The target is arsenate reductase (glutaredoxin) from Gammaproteobacteria.

Target sequence: MKIYFNPNCSKCRHAVAQLDENGTEYEVVRYLEDPISPAEVSDLIDMLADPLEDLVRKDQHFRDLGLVASDYLTKEAVVSLLSTHPKLMQRPIIVRDGVAAIARTPEKVEELAS

Starting nanobody, numbered sequentially along the chain: EVQLVESGGGLVQAGESLRLSCAASGSLANANAAGWYRQPPGKQREGVAAILFGDLILYAESVKGRFAISKANAKNTVYLQMNSLRPEDTAVYYCKVLISSRPYWGQGTQVTVSS

Here is the predicted structure of the unmutated complex.
Amino acid sequence: MKIYFNPNCSKCRHAVAQLDENGTEYEVVRYLEDPISPAEVSDLIDMLADPLEDLVRKDQHFRDLGLVASDYLTKEAVVSLLSTHPKLMQRPIIVRDGVAAIARTPEKVEELAS
Amino acid sequence: EVQLVESGGGLVQAGESLRLSCAASGSLANANAAGWYRQPPGKQREGVAAILFGDLILYAESVKGRFAISKANAKNTVYLQMNSLRPEDTAVYYCKVLISSRPYWGQGTQVTVSS
């Protein structure tokens, strides 16, 4: 099991604390420190159980770059965006058994880890 | 190459039920995931229900207790039973499966719930 992790994200820190408490084995992917390739983003999207649109954070950073949400509805557009602006990737992401899922609640983390 | 065909959509009144079917052209026995997604008018697509890892069932909070997902491997079909339908459930519903970690999507079926 892998978790795509940002140490500055409280939901990421809570997710790993929950996995540790449950004795779950996992690998941490620090995608902001060790950038992931366009091919890795493409593979992540292919495995994604969530809608593609949810993978892109539409936060203040997104708006400061002048981006428009309707431009990021295709795999190719999202690969291009997240390869160059990895801070815009939604997190944490749990990858297990060929499925990737966004896990932003304790309940979702528990369900994916079981 | 797997093709998915959704059926069972239509126009119904609030409180009624529909059953959506998603027929696959290939085996679903070893699918990593199978799920239903919907796109309400003028809104982004959202997840509705999924079967992950063959046995973990997840629902969107808005449909818990009203909708039920199931998979019949003998028929290569994924179902969504939708009970107690509300106008807010109006959307195009899409089936998706992951086979060997590759996504396959249906074309969508319209569900319209009138008050």
């Amino acid at each position: 099991m892998k978790i795509y992790f940002n140490p500055n994200c409280s939901k990421c820190r809570h997710a790993v604390a929950q996995l540790d408490e449950n004795g779950t084995e996992y690998e941490v992917v620090r995608y902001l420190e060790d950038p992931i390739s366009p091919a890795e983003v493409s593979d992540l999207i292919d495995m994604l159980a969530d809608p593609l649109e949810d993978l892109v954070r539409k936060d203040q950073h997104f708006r400061d770059l002048g981006l428009v949400a309707s431009d990021y509805l295709t795999k190719e557009a999202v690969v291009s965006l997240l390869s160059t602006h990895p801070k815009l990737m939604q997190r944490p992401i749990i990858v297990r058994d060929g499925v990737a899922a966004i896990a932003r609640t304790p309940e979702k983390v528990e369900e994916l880890a079981s | 190459e797997v093709q998915l065909v959704e059926s069972g959509g239509g126009l119904v009144q609030a409180g009624e039920s529909l059953r959506l079917s998603c027929a696959a052209s290939g085996s679903l026995a070893n699918a990593n995931a199978a799920g239903w997604y919907r796109q309400p008018p003028g809104k982004q697509r959202e997840g509705v229900a999924a079967i992950l890892f063959g046995d973990l069932i997840l629902y969107a909070e808005s449909v818990k207790g009203r909708f039920a997902i199931s998979k019949a491997n003998a028929k290569n079909t994924v179902y969504l039973q939708m009970n107690s339908l509300r106008p807010e459930d109006t959307a195009v519903y899409y089936c998706k499966v992951l086979i060997s970690s590759r996504p396959y999507w249906g074309q969508g079926t319209q569900v319209t719930v009138s008050s």

All structures and binding effects described here are computed, and only experiments could confirm them.

## Mutant 1: F53Y and L98I

The nanobody's F53, in CDR2, lies against target R96, D97, V99 and L112, while its L98, in CDR3, touches target M47. With both mutations the modelled interaction gets stronger, and this becomes the parent. Y53 and I98 keep the same partners, so the contacts don't explain the gain.

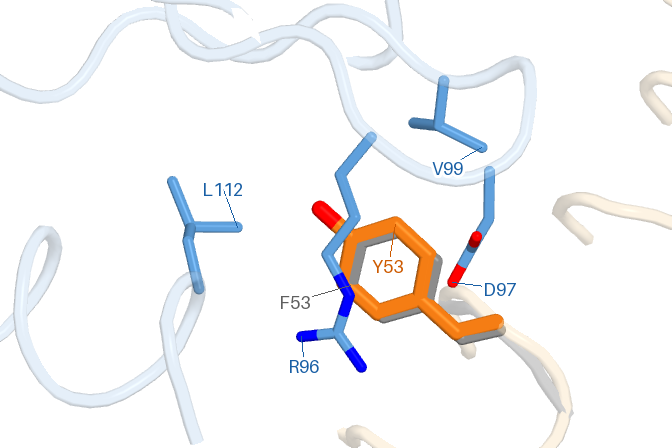
F53Y beside target R96, D97, V99 and L112, with the old side chain gray, the new one orange and target residues blue. Throughout, dashed lines are the polar contacts of just the one model drawn; the text goes by what most predictions agree on, which may be fewer bonds.

## Mutant 2: S101K and P103G

In CDR3, S101 meets target M47 and P103 rests on target D46. The mutant is predicted to bind more weakly and is dropped. K101 adds target G98 and G103 makes a backbone hydrogen bond with D46, but framework Q44 and CDR2's L52 lose contacts. Replacing rigid proline with glycine may loosen the loop.

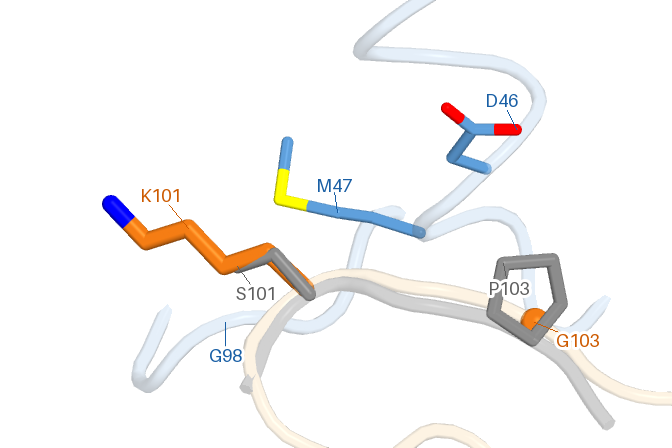
S101K and P103G with target D46, M47 and G98.

## Mutant 3: L52T and L58M

These CDR2 leucines touch the target, L52 at V99 and L58 at helix residues K108 and E111. The pair comes out far behind in the prediction, so the parent stays. No reliable binding pose emerges; a smaller, polar threonine and a flexible methionine may give up useful packing.

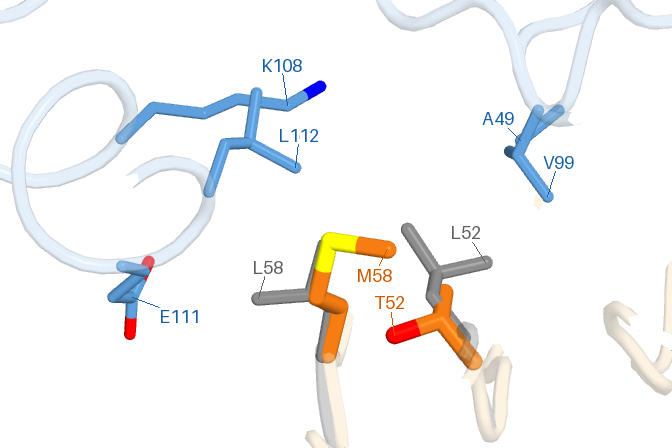
L52T and L58M, overlaid on the earlier pose, with target V99, K108 and E111.

## Mutant 4: G54R and S101K

G54 in CDR2 has no consistent partner, and S101 touches target M47. This combination is predicted to strengthen binding and becomes the parent. K101 spans target M47 and G98, and Y53 gains a hydrogen bond to the target's L112 backbone. These may outweigh placing R54 near the target's similarly charged R96. Since mutant 2 also carried S101K, the lysine alone does not guarantee a gain.

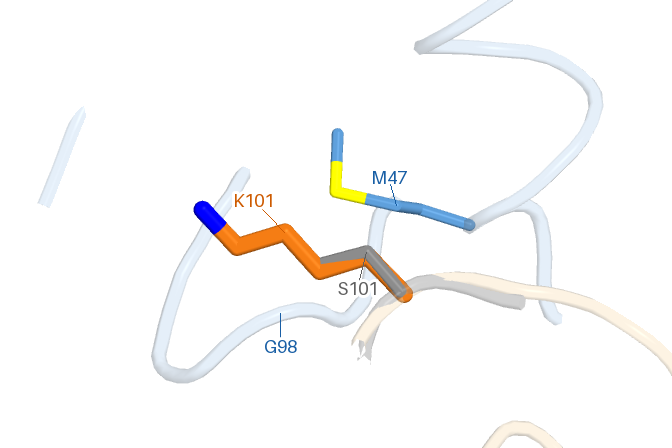
S101K with target M47 and G98.

## Mutant 5: Y53R and L58M

Y53 has its four target partners and the new hydrogen bond, while L58 touches target E111. The modelled interaction gets much weaker, and both mutations are discarded. R53 retains only D97, and M58 shifts to target K108. R54 gains a salt bridge with D97, apparently too little to replace the ring's packing.

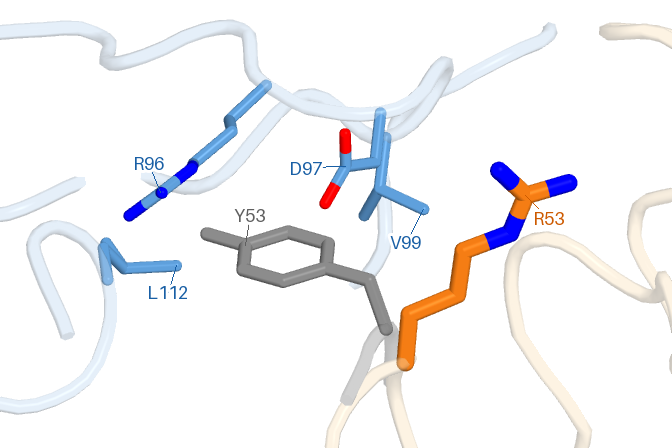
Y53R with target R96, D97, V99 and L112.

## Mutant 6: Y53K and K96V

Alongside Y53, this changes CDR3's K96, which hydrogen-bonds to the backbone of target L48. Predicted binding is far weaker, leaving the parent unchanged. The model finds no convincing pose, plausibly because lysine lacks the ring's flat surface and valine's side chain cannot donate a hydrogen bond.

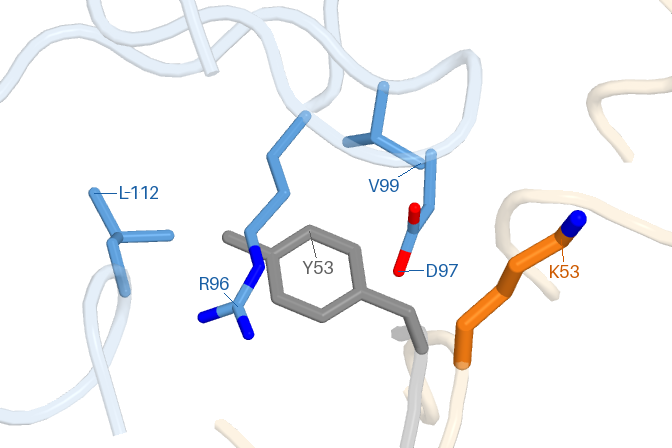
Y53K, overlaid on the earlier pose, with target R96, D97, V99 and L112.

## Mutant 7: Y53V and I98L

Y53 bridges the target's R96–V99 segment and L112, and I98 sits on target M47. The mutant falls far behind in the prediction and is set aside. Its pose is uncertain. The starting design docked with L98, so suspicion falls on valine, probably too short to span the tyrosine's site.

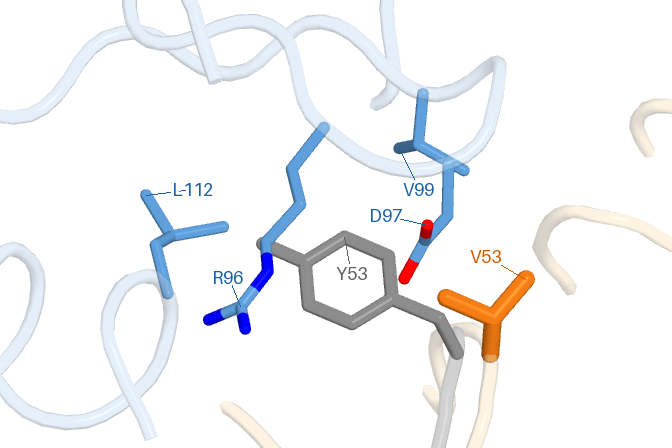
Y53V with target R96, D97, V99 and L112.

## Mutant 8: Y53F and K101G

These remove the hydroxyl of Y53, which bonds to target L112, and the side chain of K101, which covers target M47 and G98. Together they are predicted to weaken binding greatly, and neither is kept. F53 preserves the packing without the hydrogen bond, and G101 only grazes the target. Either loss could matter.

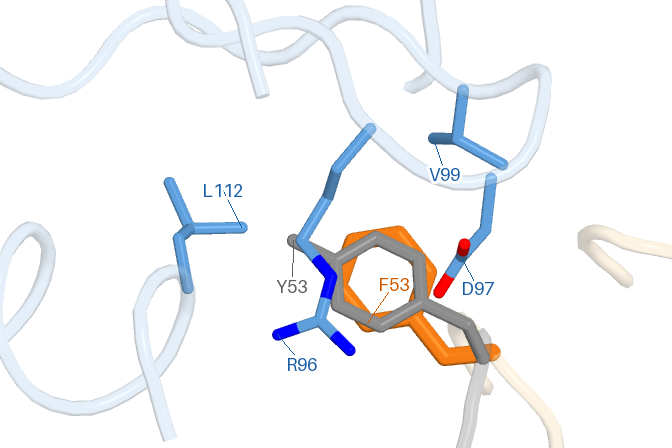
Y53F with target R96, D97, V99 and L112.

## Mutant 9: R54Y and K101N

R54 sits near target R96, and K101 lies along target M47 and G98. The modelled interaction becomes far weaker, so the parent stands. No dependable pose remains. Removing a possible charge repulsion is evidently not enough, and asparagine may lack lysine's reach.

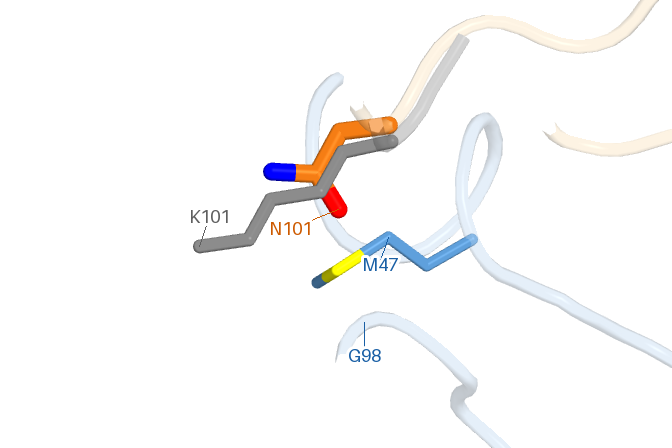
K101N, overlaid on the earlier pose, with target M47 and G98.

## Mutant 10: L52I and L56R

In CDR2, L52 contacts target V99, and L56 lies on target E111 and L112. The mutant is predicted to bind more tightly and takes over as parent. I52 only brushes V99 and L112, while R56 moves to S114, the target's last residue. R54 now touches S114 and hydrogen-bonds to its backbone, and L58 regains target K108. Arginine's length and charge may suit this acidic end of the target, though neither mutation is tested alone.

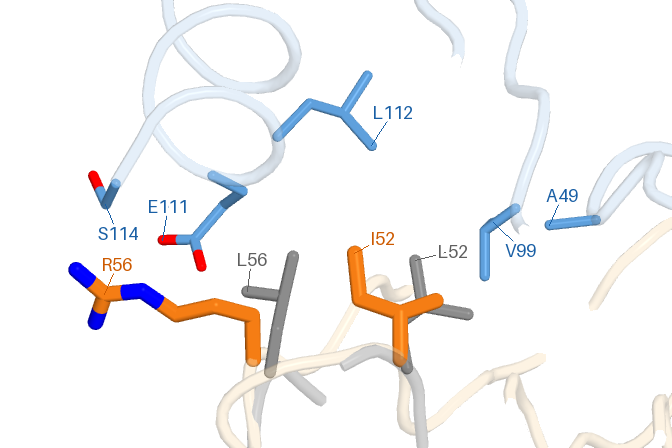
L52I and L56R with target V99, E111, L112 and S114.

## Mutant 11: N32L and I52E

N32 in CDR1 hydrogen-bonds to the target's D97 backbone and touches G98, while I52 lightly contacts target V99 and L112. The prediction puts this pair far behind, and it is dropped. There is no trustworthy pose. Leucine cannot make asparagine's side-chain hydrogen bond, and glutamate would likely put a charge beside hydrophobic residues.

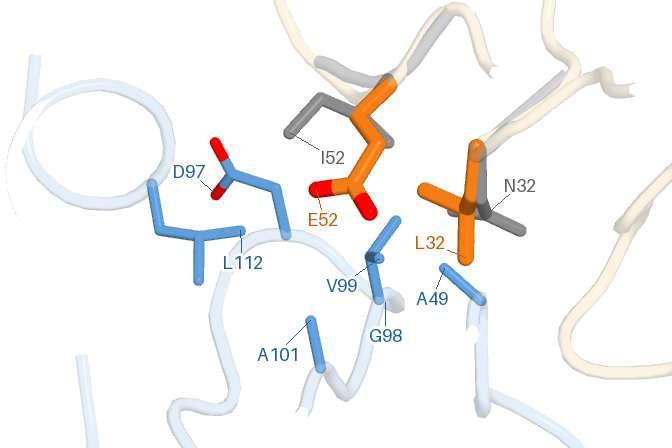
N32L and I52E, overlaid on the earlier pose, with target D97, G98, V99 and L112.

## Mutant 12: Y53H and I98S

Y53 and I98 cover hydrophobic target residues, V99 and L112 for the first and M47 for the second. The mutant is predicted to bind much more weakly and is not kept. H53 holds only target R96 and D97, S98 has no stable partner, and N32 loses its hydrogen bond. Smaller, more polar side chains probably leave both patches poorly covered.

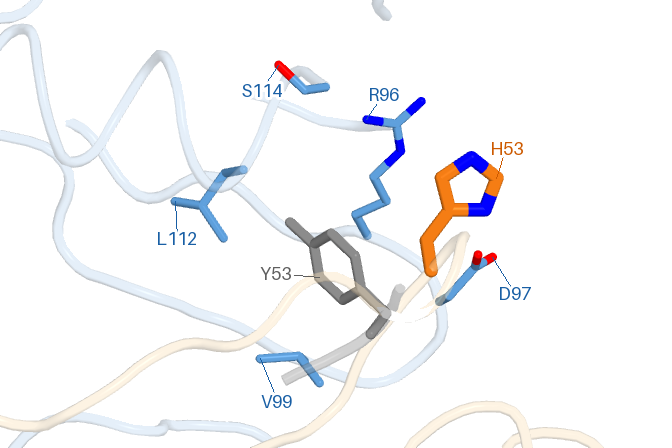
Y53H with target R96, D97, V99 and L112.

## Mutant 13: A33S and L58P

A33 in CDR1 just reaches target V99, and L58 rests on target K108 and E111. The modelled interaction weakens sharply, and the parent is retained. S33 remains marginal, P58 keeps only E111, and R54 loses its packing against target S114. Proline may distort the CDR2 backbone.

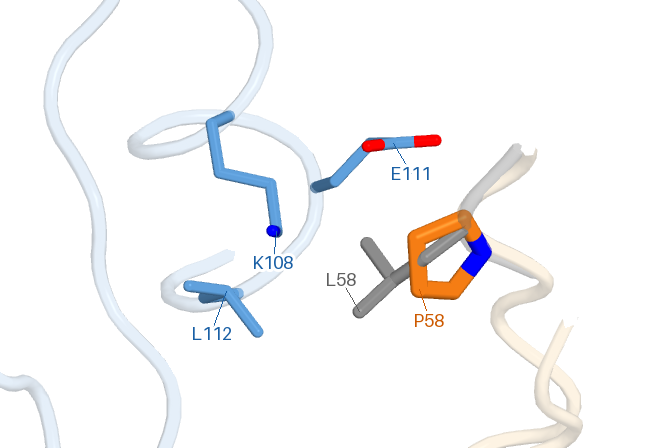
L58P with target K108, E111 and L112.

## Mutant 14: Y53L and I98F

This trades away the Y53 ring, beside target V99 and L112, and puts a ring in place of I98, on target M47. Predicted binding drops steeply, so neither mutation stays. The model cannot place the nanobody reliably. Both replacements are hydrophobic, which suggests that shape matters too.

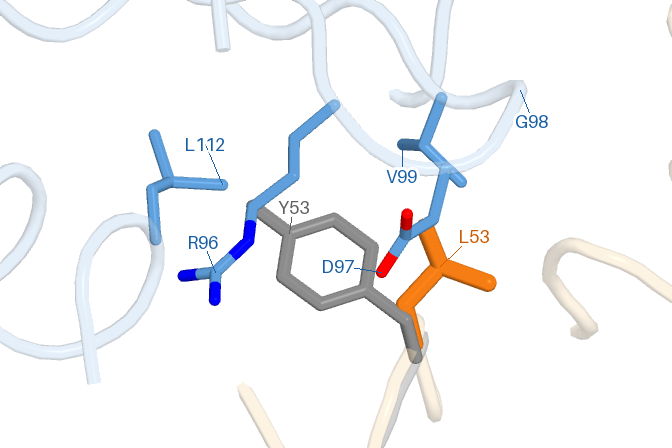
Y53L, overlaid on the earlier pose, with target R96, D97, V99 and L112.

## Mutant 15: Y53H and I98L

Y53 again starts with four target partners and its hydrogen bond, and I98 with target M47. The mutant comes out far behind in the prediction and is discarded. H53 keeps all four partners and L98 adds target V99, but the bond to L112 and R54's packing on S114 disappear. Histidine may be too short to make tyrosine's bond.

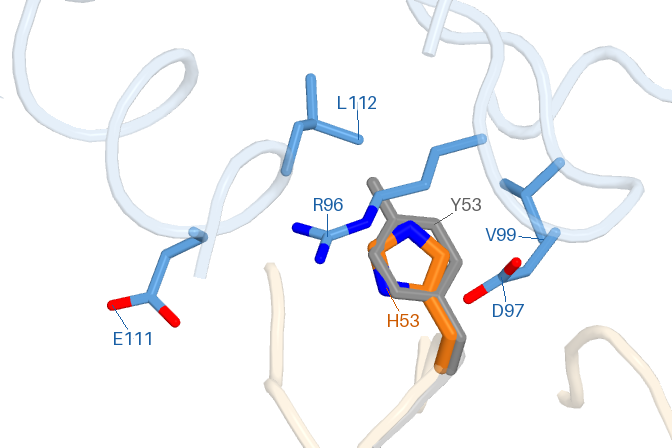
Y53H with target R96, D97, V99 and L112.

## Mutant 16: I52V and Y53D

I52 skims target V99 and L112, next to the more extensive contacts of Y53. These mutations are predicted to weaken binding severely, and the parent holds. No credible pose is found. Aspartate removes the ring and would bring a negative charge near target D97, probably the larger disturbance.

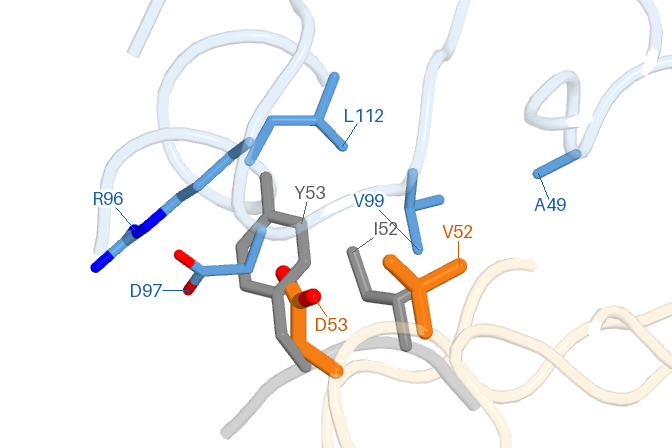
I52V and Y53D with target R96, D97, V99 and L112.

## Mutant 17: Y53F and R56L

Both mutations restore starting residues, where Y53 bonds to target L112 and R56 touches target S114. The modelled interaction gets much weaker, so the reversions are dropped. F53 loses the hydrogen bond and target D97, L56 returns to target E111 and L112, and R54 lets go of S114. This supports a role for polar contacts at the target's C-terminus.

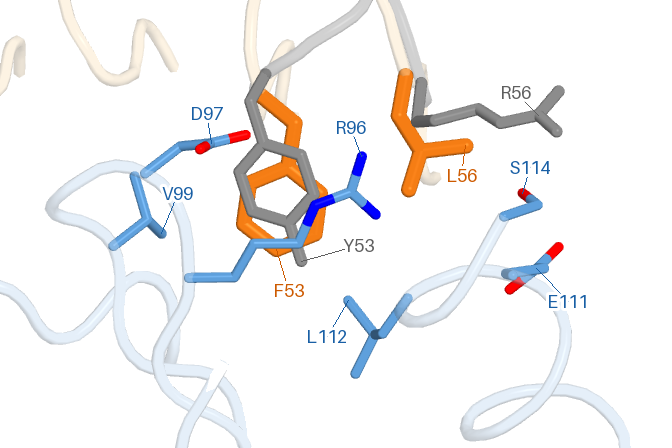
Y53F and R56L with target R96, D97, V99, E111, L112 and S114.

## Mutant 18: K96L and I98P

In CDR3, K96 bonds to the target's L48 backbone and I98 contacts target M47. The mutant is predicted to bind far more weakly and is not kept. Its pose is unresolved. Leucine cannot replace lysine's hydrogen bond, and proline may bend CDR3 away from M47.

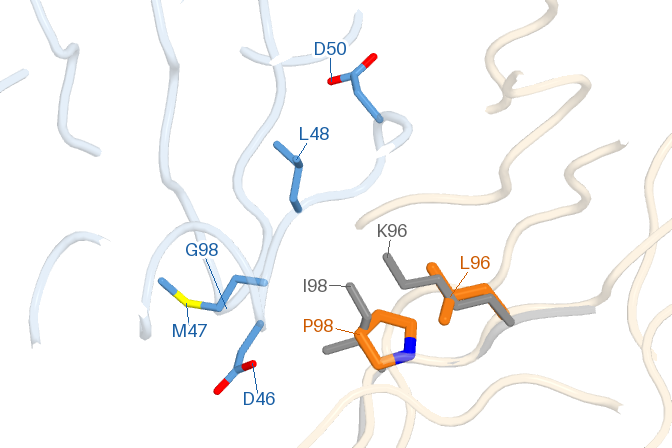
K96L and I98P, overlaid on the earlier pose, with target M47 and L48.

## What this target wants

The best design is mutant 10, carrying L52I, F53Y, G54R, L56R, L98I and S101K. It comes out far ahead of the start in the prediction, with a confidently modelled interface.

Final sequence: EVQLVESGGGLVQAGESLRLSCAASGSLANANAAGWYRQPPGKQREGVAAIIYRDRILYAESVKGRFAISKANAKNTVYLQMNSLRPEDTAVYYCKVIISKRPYWGQGTQVTVSS

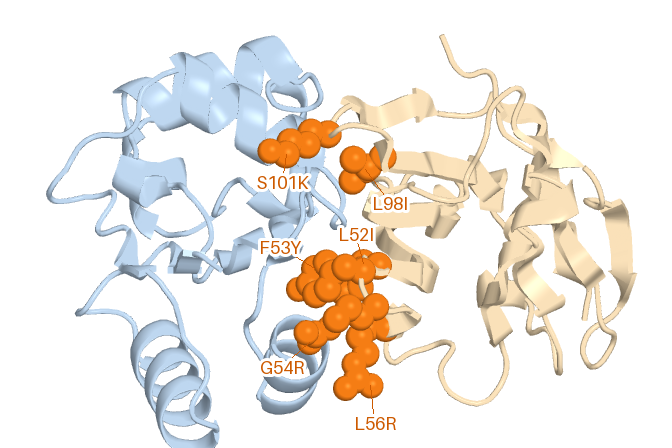
The final complex, with the target pale blue, the nanobody pale orange and side chains that differ from the start as orange spheres.

Mutations came in pairs, so preferences at single positions are inferences. The predictions favor tyrosine at nanobody position 53, with its ring across target R96, D97, V99 and L112 and a hydrogen bond to the L112 backbone. Around it they favor arginines at 54 and 56 reaching target S114, leucine at 58 against the target's helix, and a branched hydrophobic residue at 52.

On the other side, they favor the nanobody's I98 and K101 over target M47, with P103 on target D46. Nanobody N32, Y37 and K96 supply hydrogen bonds to the target backbone at D97, A49 and L48, respectively.

The predictions argue against replacing Y53, even with another ring, and against nonpolar residues at 32 or 96, polar ones at 52, shorter side chains in place of K101, and proline at 58 or 98.